The target is the bacterial ribonuclease P protein component: MHNLKTDSDFSFKKENRIKSKNAFQIVYKTGRSVVDSMSVMYVLANDEKNIKIGFAVGKKMGNAVVRNRVKRLMREVFRHRRSELKDSIHIIWVARKKLIAADIYTYDRIFMRLAKRAGILK

The starting binder is a nanobody, with both chains numbered sequentially: QVQLQESGGGLVQAGGSLRLSCAASGRTSGILLMGWFRQAPGTEREFVAAIIVDDGSTYYADSVKGRFTISIDKAKNTVYLQMNSLKPEDTAVYYCAAVVRQGFNLPKLYWGQGTQVTVSS

Backbone model:
Amino acid sequence: MHNLKTDSDFSFKKENRIKSKNAFQIVYKTGRSVVDSMSVMYVLANDEKNIKIGFAVGKKMGNAVVRNRVKRLMREVFRHRRSELKDSIHIIWVARKKLIAADIYTYDRIFMRLAKRAGILK
Amino acid sequence: QVQLQESGGGLVQAGGSLRLSCAASGRTSGILLMGWFRQAPGTEREFVAAIIVDDGSTYYADSVKGRFTISIDKAKNTVYLQMNSLKPEDTAVYYCAAVVRQGFNLPKLYWGQGTQVTVSS
Repeated sequence: MHNLKTDSDFSFKKENRIKSKNAFQIVYKTGRSVVDSMSVMYVLANDEKNIKIGFAVGKKMGNAVVRNRVKRLMREVFRHRRSELKDSIHIIWVARKKLIAADIYTYDRIFMRLAKRAGILK
Repeated sequence: QVQLQESGGGLVQAGGSLRLSCAASGRTSGILLMGWFRQAPGTEREFVAAIIVDDGSTYYADSVKGRFTISIDKAKNTVYLQMNSLKPEDTAVYYCAAVVRQGFNLPKLYWGQGTQVTVSS
């Protein structure tokens, strides 16, 4: 993972966010899931020629500071890797406990492995 | 492709009721979910309600819970939205949505054309 911090064109924009809990439920209930020990990814196709992504970190994973750090790292990986993904998809990326203490390079490796298994890489 | 056709929109006074229908036709095998979104002018499309075809589980936006009821007639591949106690804030174009999976393809979200609901005070 090269230099996530310097790619201004890969900023995470509001239009890339899933905006409601119930939109999360649609992806959760009907999407393709791929799982490993550190996280889960759910994917649903659409025709909107964009990528919408949500990040889920359960309350059992830690306090608000911990959960926000995990979400920030997840957003950084998505921001860096967005150009390598097929468009017209909704994604939920769910952290599992082992991901909490992991470094950004592990977040990136897991994201790309799950994206490959889900069939959403270009 | 699945095709979704909404009906039942119209003009109603606040406190009134409407029932929306959405019939799925074409390639309807593999429908996992049907539901409703809405969009008012100058806003983003927002979730309203959904039903999982297999087990009948329902989901509602907080703004409509208790006032709207989603149901499905599986034999007709038709979803309904009963909208009671309507408010001017419910004024929007209502879009039918379906998630369909065929074979090993990613499940995919499809949209209807929309039906206008206008609630006057």

All structures and binding outcomes described here come from computation, and none has been tested experimentally.

## Round 1: V53W and L109M

With V53W in CDR2 and L109M in CDR3, the modelled interaction gets stronger. M109 keeps the leucine's main-chain hydrogen bond with target A45 and adds packing against helical I26, although binder Y60 loses its bond to target N22. Position 53 makes no lasting contact either way, so methionine's flexible reach is the likelier explanation. This variant becomes the current lead.

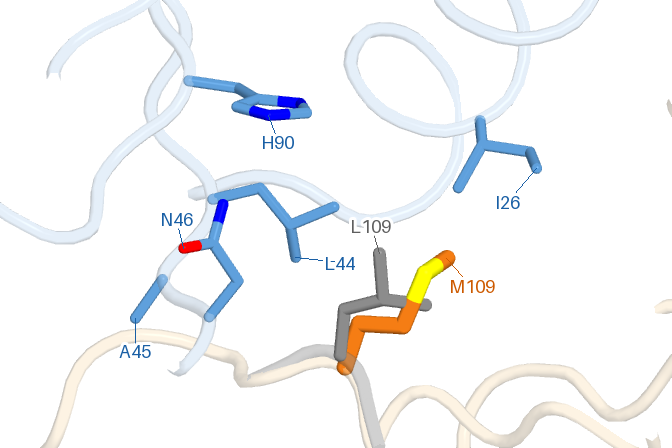
L109M near target I26, L44 and A45, with the old side chain gray, the new one orange and the target blue. Only one of the repeated predictions is pictured each time, with dashes for its possible hydrogen bonds; the text goes by what most predictions agree on, which may be fewer bonds.

## Round 2: I52E, F104D and K108V

The swaps I52E, F104D and K108V are predicted to weaken binding and are dropped. E52 replaces packing on target K29 with a salt bridge, and D104 retains the backbone bond to target R32. V108 still touches target A45 but gives up N46 and the salt bridge to D47. New contacts elsewhere, including a salt bridge from binder R45 to target E48, apparently cannot compensate.

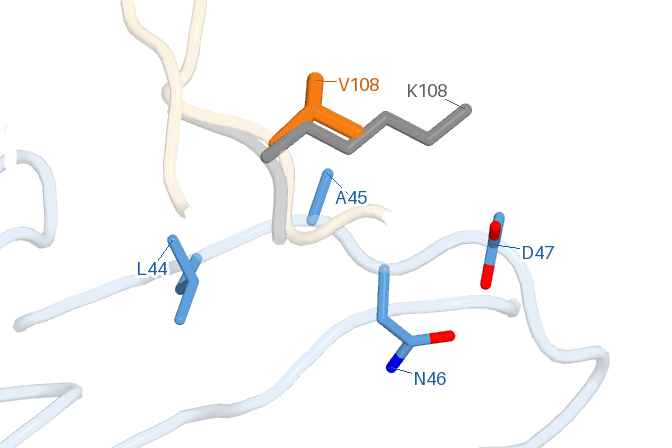
K108V beside target A45, N46 and D47.

## Round 3: S57I and N105P

Combining S57I and N105P also gives a weaker modelled interaction. Position 57 stays out of steady contact. In CDR3, positions 104 and 105 both lose their backbone bonds to target R32, and P107 slips off target T30, suggesting that proline at 105 distorts the loop.

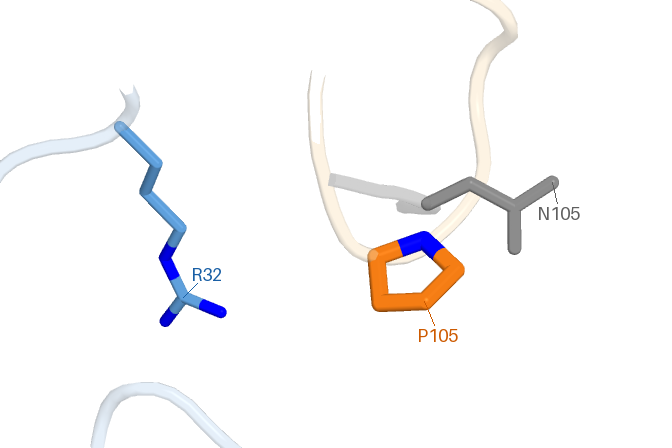
N105P beside target R32.

## Round 4: L106K and K108A

The variant carrying L106K and K108A is predicted to bind far more weakly, with no reliable placement on the target. L106 had rested against target R32, V43 and A45, a largely nonpolar patch flanked by positive charge that probably suits lysine poorly. Alanine at 108 also cannot pair with target D47.

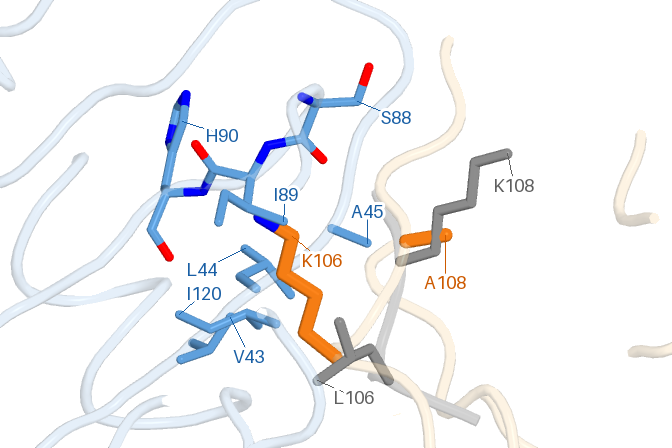
L106K and K108A laid onto the current lead's pose, near target V43, L44 and A45.

## Round 5: V99A and P107N

Under V99A and P107N, the modelled interaction weakens sharply. The smaller A99 touches target T30 but no longer L44. N107 keeps the main-chain bond with target A45 and adds one to the T30 backbone, yet loses proline's packing on G31 and R32. Binder F104 also loses its bond to target R32. One new hydrogen bond seems a poor exchange for that close fit.

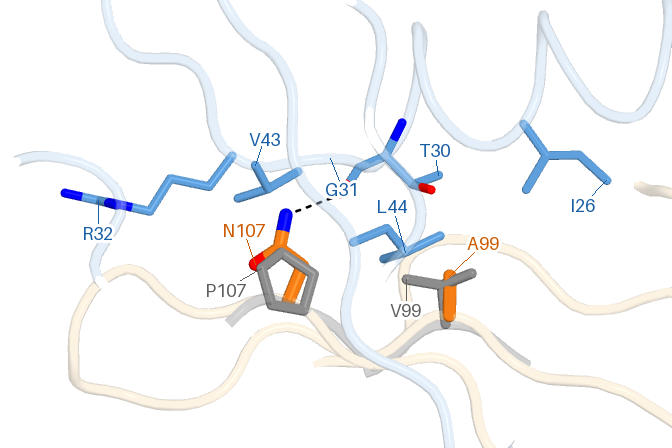
P107N and V99A near target T30, G31, R32 and L44.

## Round 6: L32K, I52L and F104N

Together, L32K, I52L and F104N are predicted to tighten binding, and all three enter the current lead. In CDR1, K32 lies against target T30 as leucine did. L52 only grazes target K29 and T30, while N104 preserves the backbone bond to target R32. These contacts do not explain the gain.

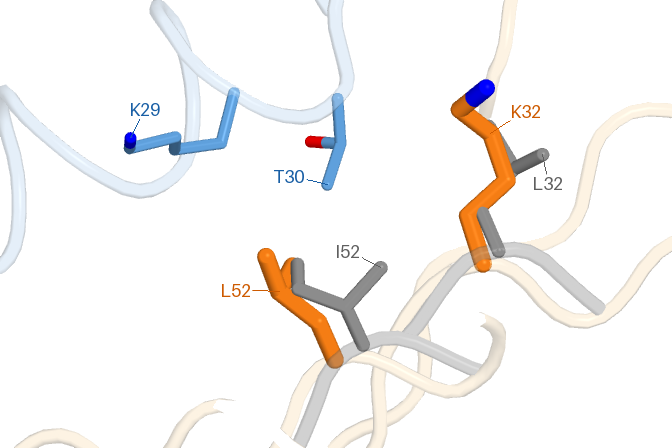
L32K and I52L beside target K29 and T30.

## Round 7: L52E, P107V and M109G

Predicted binding falls steeply with L52E, P107V and M109G, and no dependable pose emerges. P107 and M109 had both bonded to the main chain of target A45. Replacing a rigid proline and introducing a flexible glycine may loosen this pairing, while glycine also removes the side chain that met target I26.

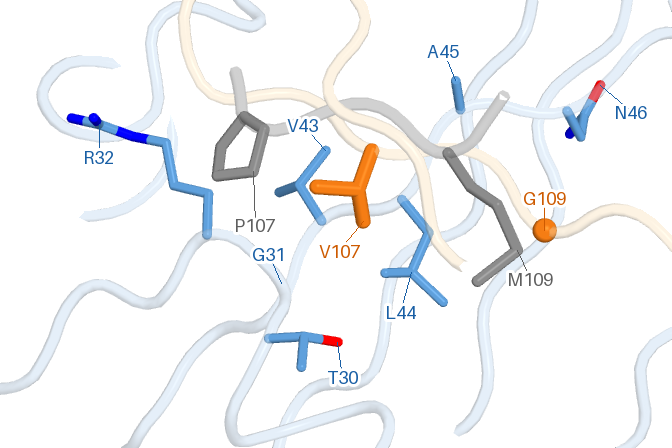
P107V and M109G near target T30, G31, L44 and A45.

## Round 8: V99A, N105S and K108V

The set V99A, N105S and K108V makes the modelled interaction much weaker. S105, like asparagine, only brushes target R32. A99 again loses target L44, and V108 again loses N46 and D47, so these two losses are the likelier causes.

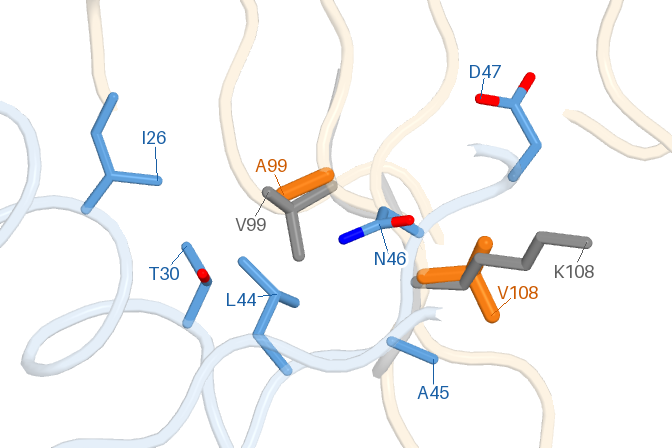
K108V and V99A near target T30, L44, A45 and D47.

## Round 9: D55S and N105D

D55S with N105D leaves predicted binding essentially unchanged, and the current lead stays. Position 55 has no steady contact before or after. D105 turns a glancing contact with target R32 into a backbone hydrogen bond, without evident benefit.

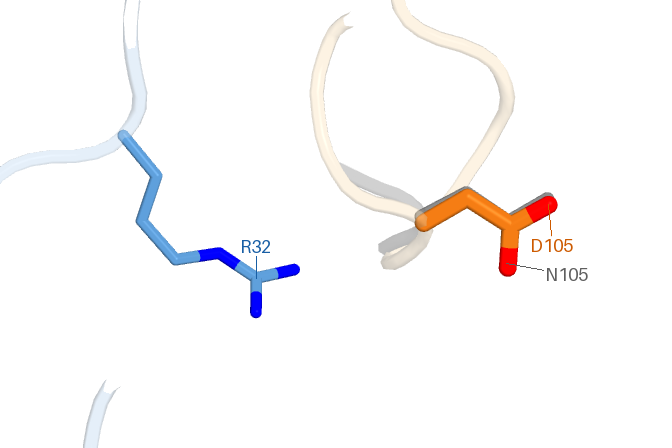
N105D beside target R32.

## Round 10: V99L, N105Y and P107V

With V99L, N105Y and P107V, the nanobody is predicted to bind much more weakly and has no trustworthy pose. Leucine may crowd the space valine filled against target T30 and L44, and V107 lacks the ring that covered T30 through R32. The share due to the bulky Y105 is unknown.

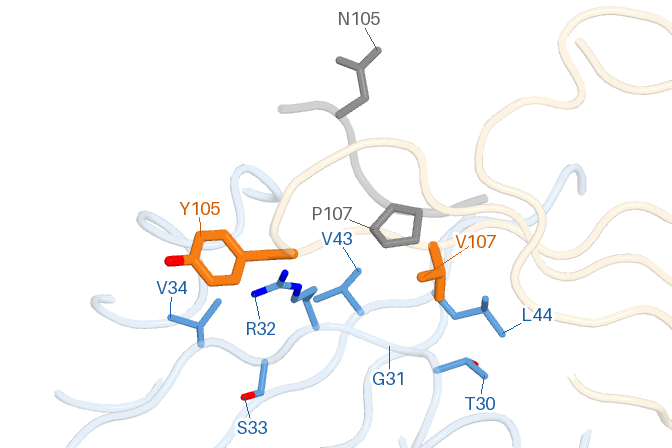
P107V and N105Y near target T30, G31 and R32.

## Round 11: Y59H, N104H and L106V

A large loss of predicted binding follows Y59H, N104H and L106V. Position 59, in CDR2, remains marginal, but H104 loses the backbone bond to target R32. The shorter V106 contacts target V43, L44 and A45 without reaching R32. The loop thus releases that arginine at two points, which plausibly accounts for the decline.

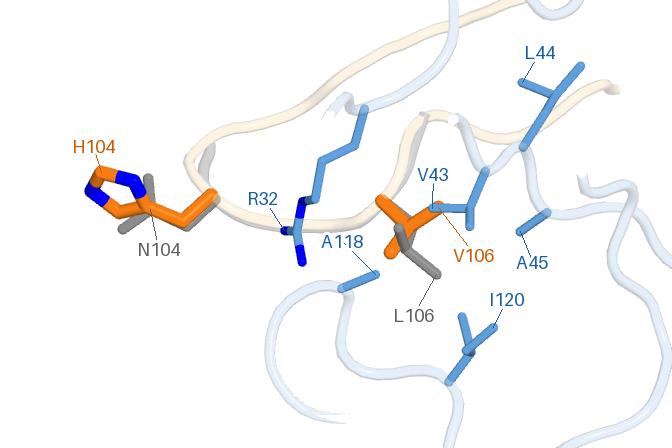
L106V and N104H near target R32, V43, L44 and A45.

## Round 12: G30S, L106V, K108Y and M109L

The modelled interaction is much weaker with G30S, L106V, K108Y and M109L. Binder position 30 stays clear of the interface, and V106 again misses target R32. Y108 trades the salt bridge for hydrogen bonds to the backbone of target N46 and D47, while L109 leaves I26 for L44 and N46. The new contacts, including some from the framework, appear to be poor substitutes.

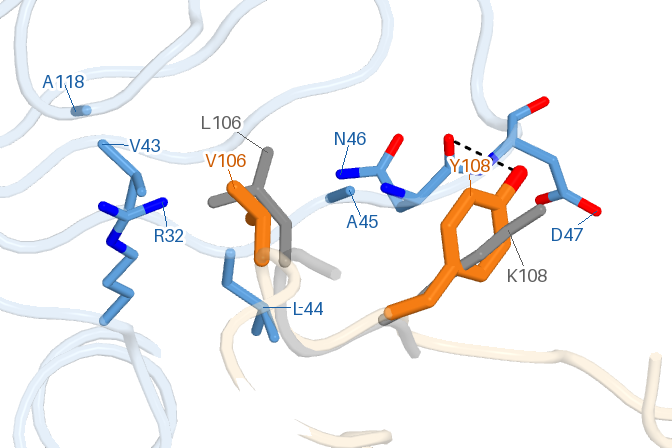
L106V and K108Y near target R32, V43, N46 and D47.

## Round 13: K32R, P107E and K108M

Introducing K32R, P107E and K108M greatly weakens predicted binding. The binder's new arginine adds a hydrogen bond to the backbone of target T30. However, E107 keeps only its main-chain bond with target A45, and neutral M108 touches D47 without a salt bridge. Lost proline packing and lost charge pairing may both contribute.

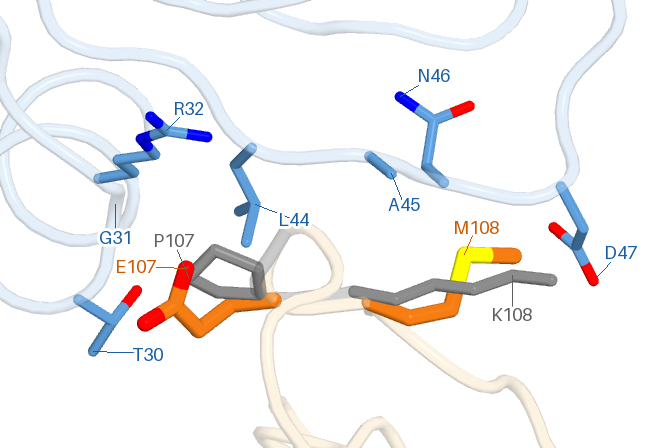
P107E and K108M near target T30, G31, A45 and D47.

## Round 14: V99F and N104H

For V99F with N104H, the modelled interaction gets far weaker and the pose becomes uncertain. Phenylalanine is probably too large for valine's place against target T30 and L44. H104 also belonged to the weak variant of round 11, so the effects cannot be separated.

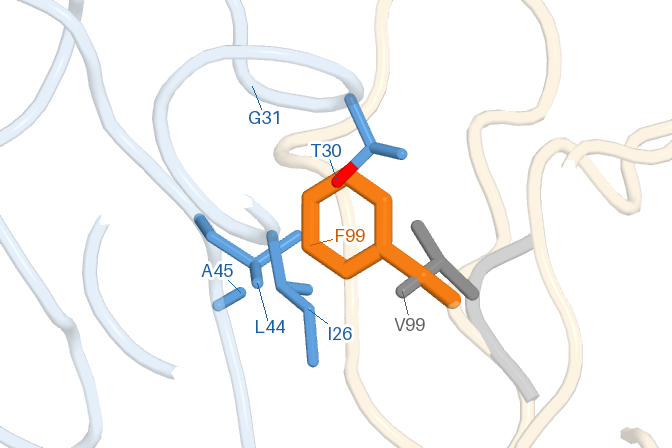
V99F laid onto the current lead's pose, near target I26, T30 and L44.

## Round 15: L33Y, D54E, D55S and Q102V

The variant with L33Y, D54E, D55S and Q102V is predicted to bind more tightly and becomes the current lead. In CDR1, Y33 spans target I26 and T30, where leucine had been touching only T30. Binder K32 gains a hydrogen bond to the T30 backbone, although framework F47 leaves I26. The other three positions make no steady contact, which points to the broad aromatic ring without proving its role.

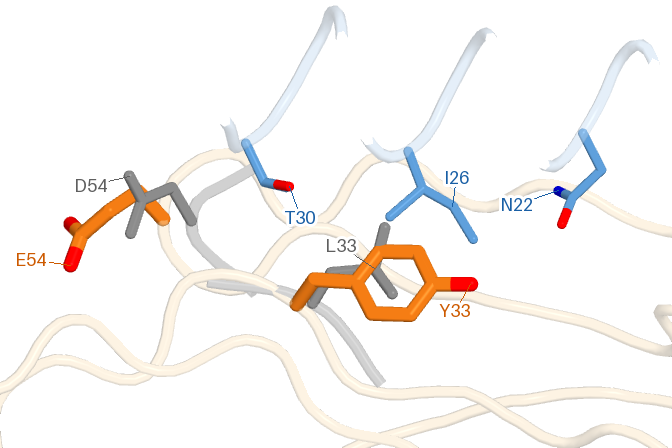
L33Y and D54E, with target N22, I26 and T30.

## Round 16: K32N, Y33M, P107Y and K108M

K32N, Y33M, P107Y and K108M produce a far weaker modelled interaction, with no credible pose. They replace both CDR1 residues that held target T30, along with the proline and lysine that gripped A45 and its surroundings. No single swap can be blamed.

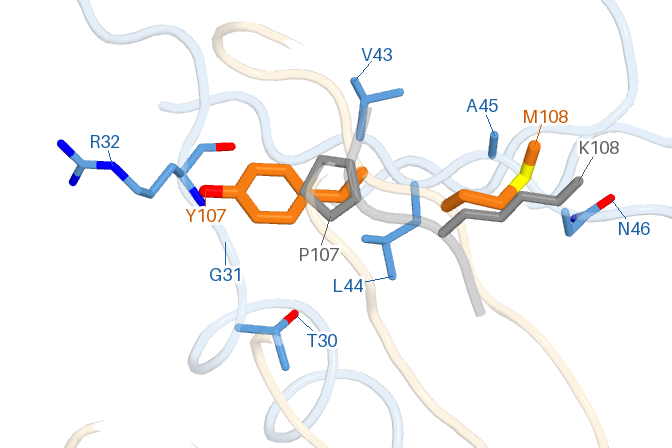
P107Y and K108M near target T30, R32, A45 and N46.

## What the predictions favor

The best design comes from round 15 and carries L32K, L33Y, I52L, V53W, D54E, D55S, Q102V, F104N and L109M. It has a confidently modelled interface and is predicted to bind far more tightly than the starting nanobody.

Its sequence is: QVQLQESGGGLVQAGGSLRLSCAASGRTSGIKYMGWFRQAPGTEREFVAAILWESGSTYYADSVKGRFTISIDKAKNTVYLQMNSLKPEDTAVYYCAAVVRVGNNLPKMYWGQGTQVTVSS

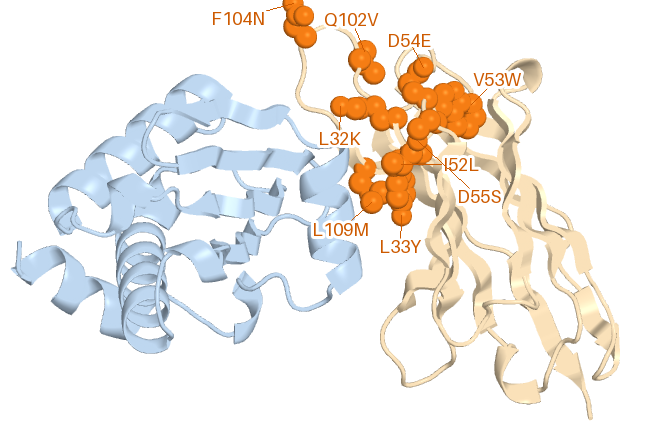
The whole final complex, with the target pale blue, the binder pale orange and side chains that differ from the start as orange spheres.

The predictions favor a CDR3 that pairs with the target's strand at A45 through the main chain of positions 107 and 109. Around that pairing, they favor a compact valine at 99 against target T30 and L44, a leucine at 106 reaching R32 and V43, proline at 107 over T30 through R32, and a positive lysine at 108 for D47. Every variant altering one of these four fares worse, although always alongside other swaps.

Against the target's helix, the favored residues are methionine at 109 on I26, tyrosine at 33 across I26 and T30, lysine at 32 on T30, and leucine at 52 on K29. Position 104 accepts phenylalanine or asparagine, both of which keep a backbone bond to target R32. The predictions argue against histidine at 104, proline at 105, resizing V99, and giving up close packing or the D47 salt bridge for extra hydrogen bonds.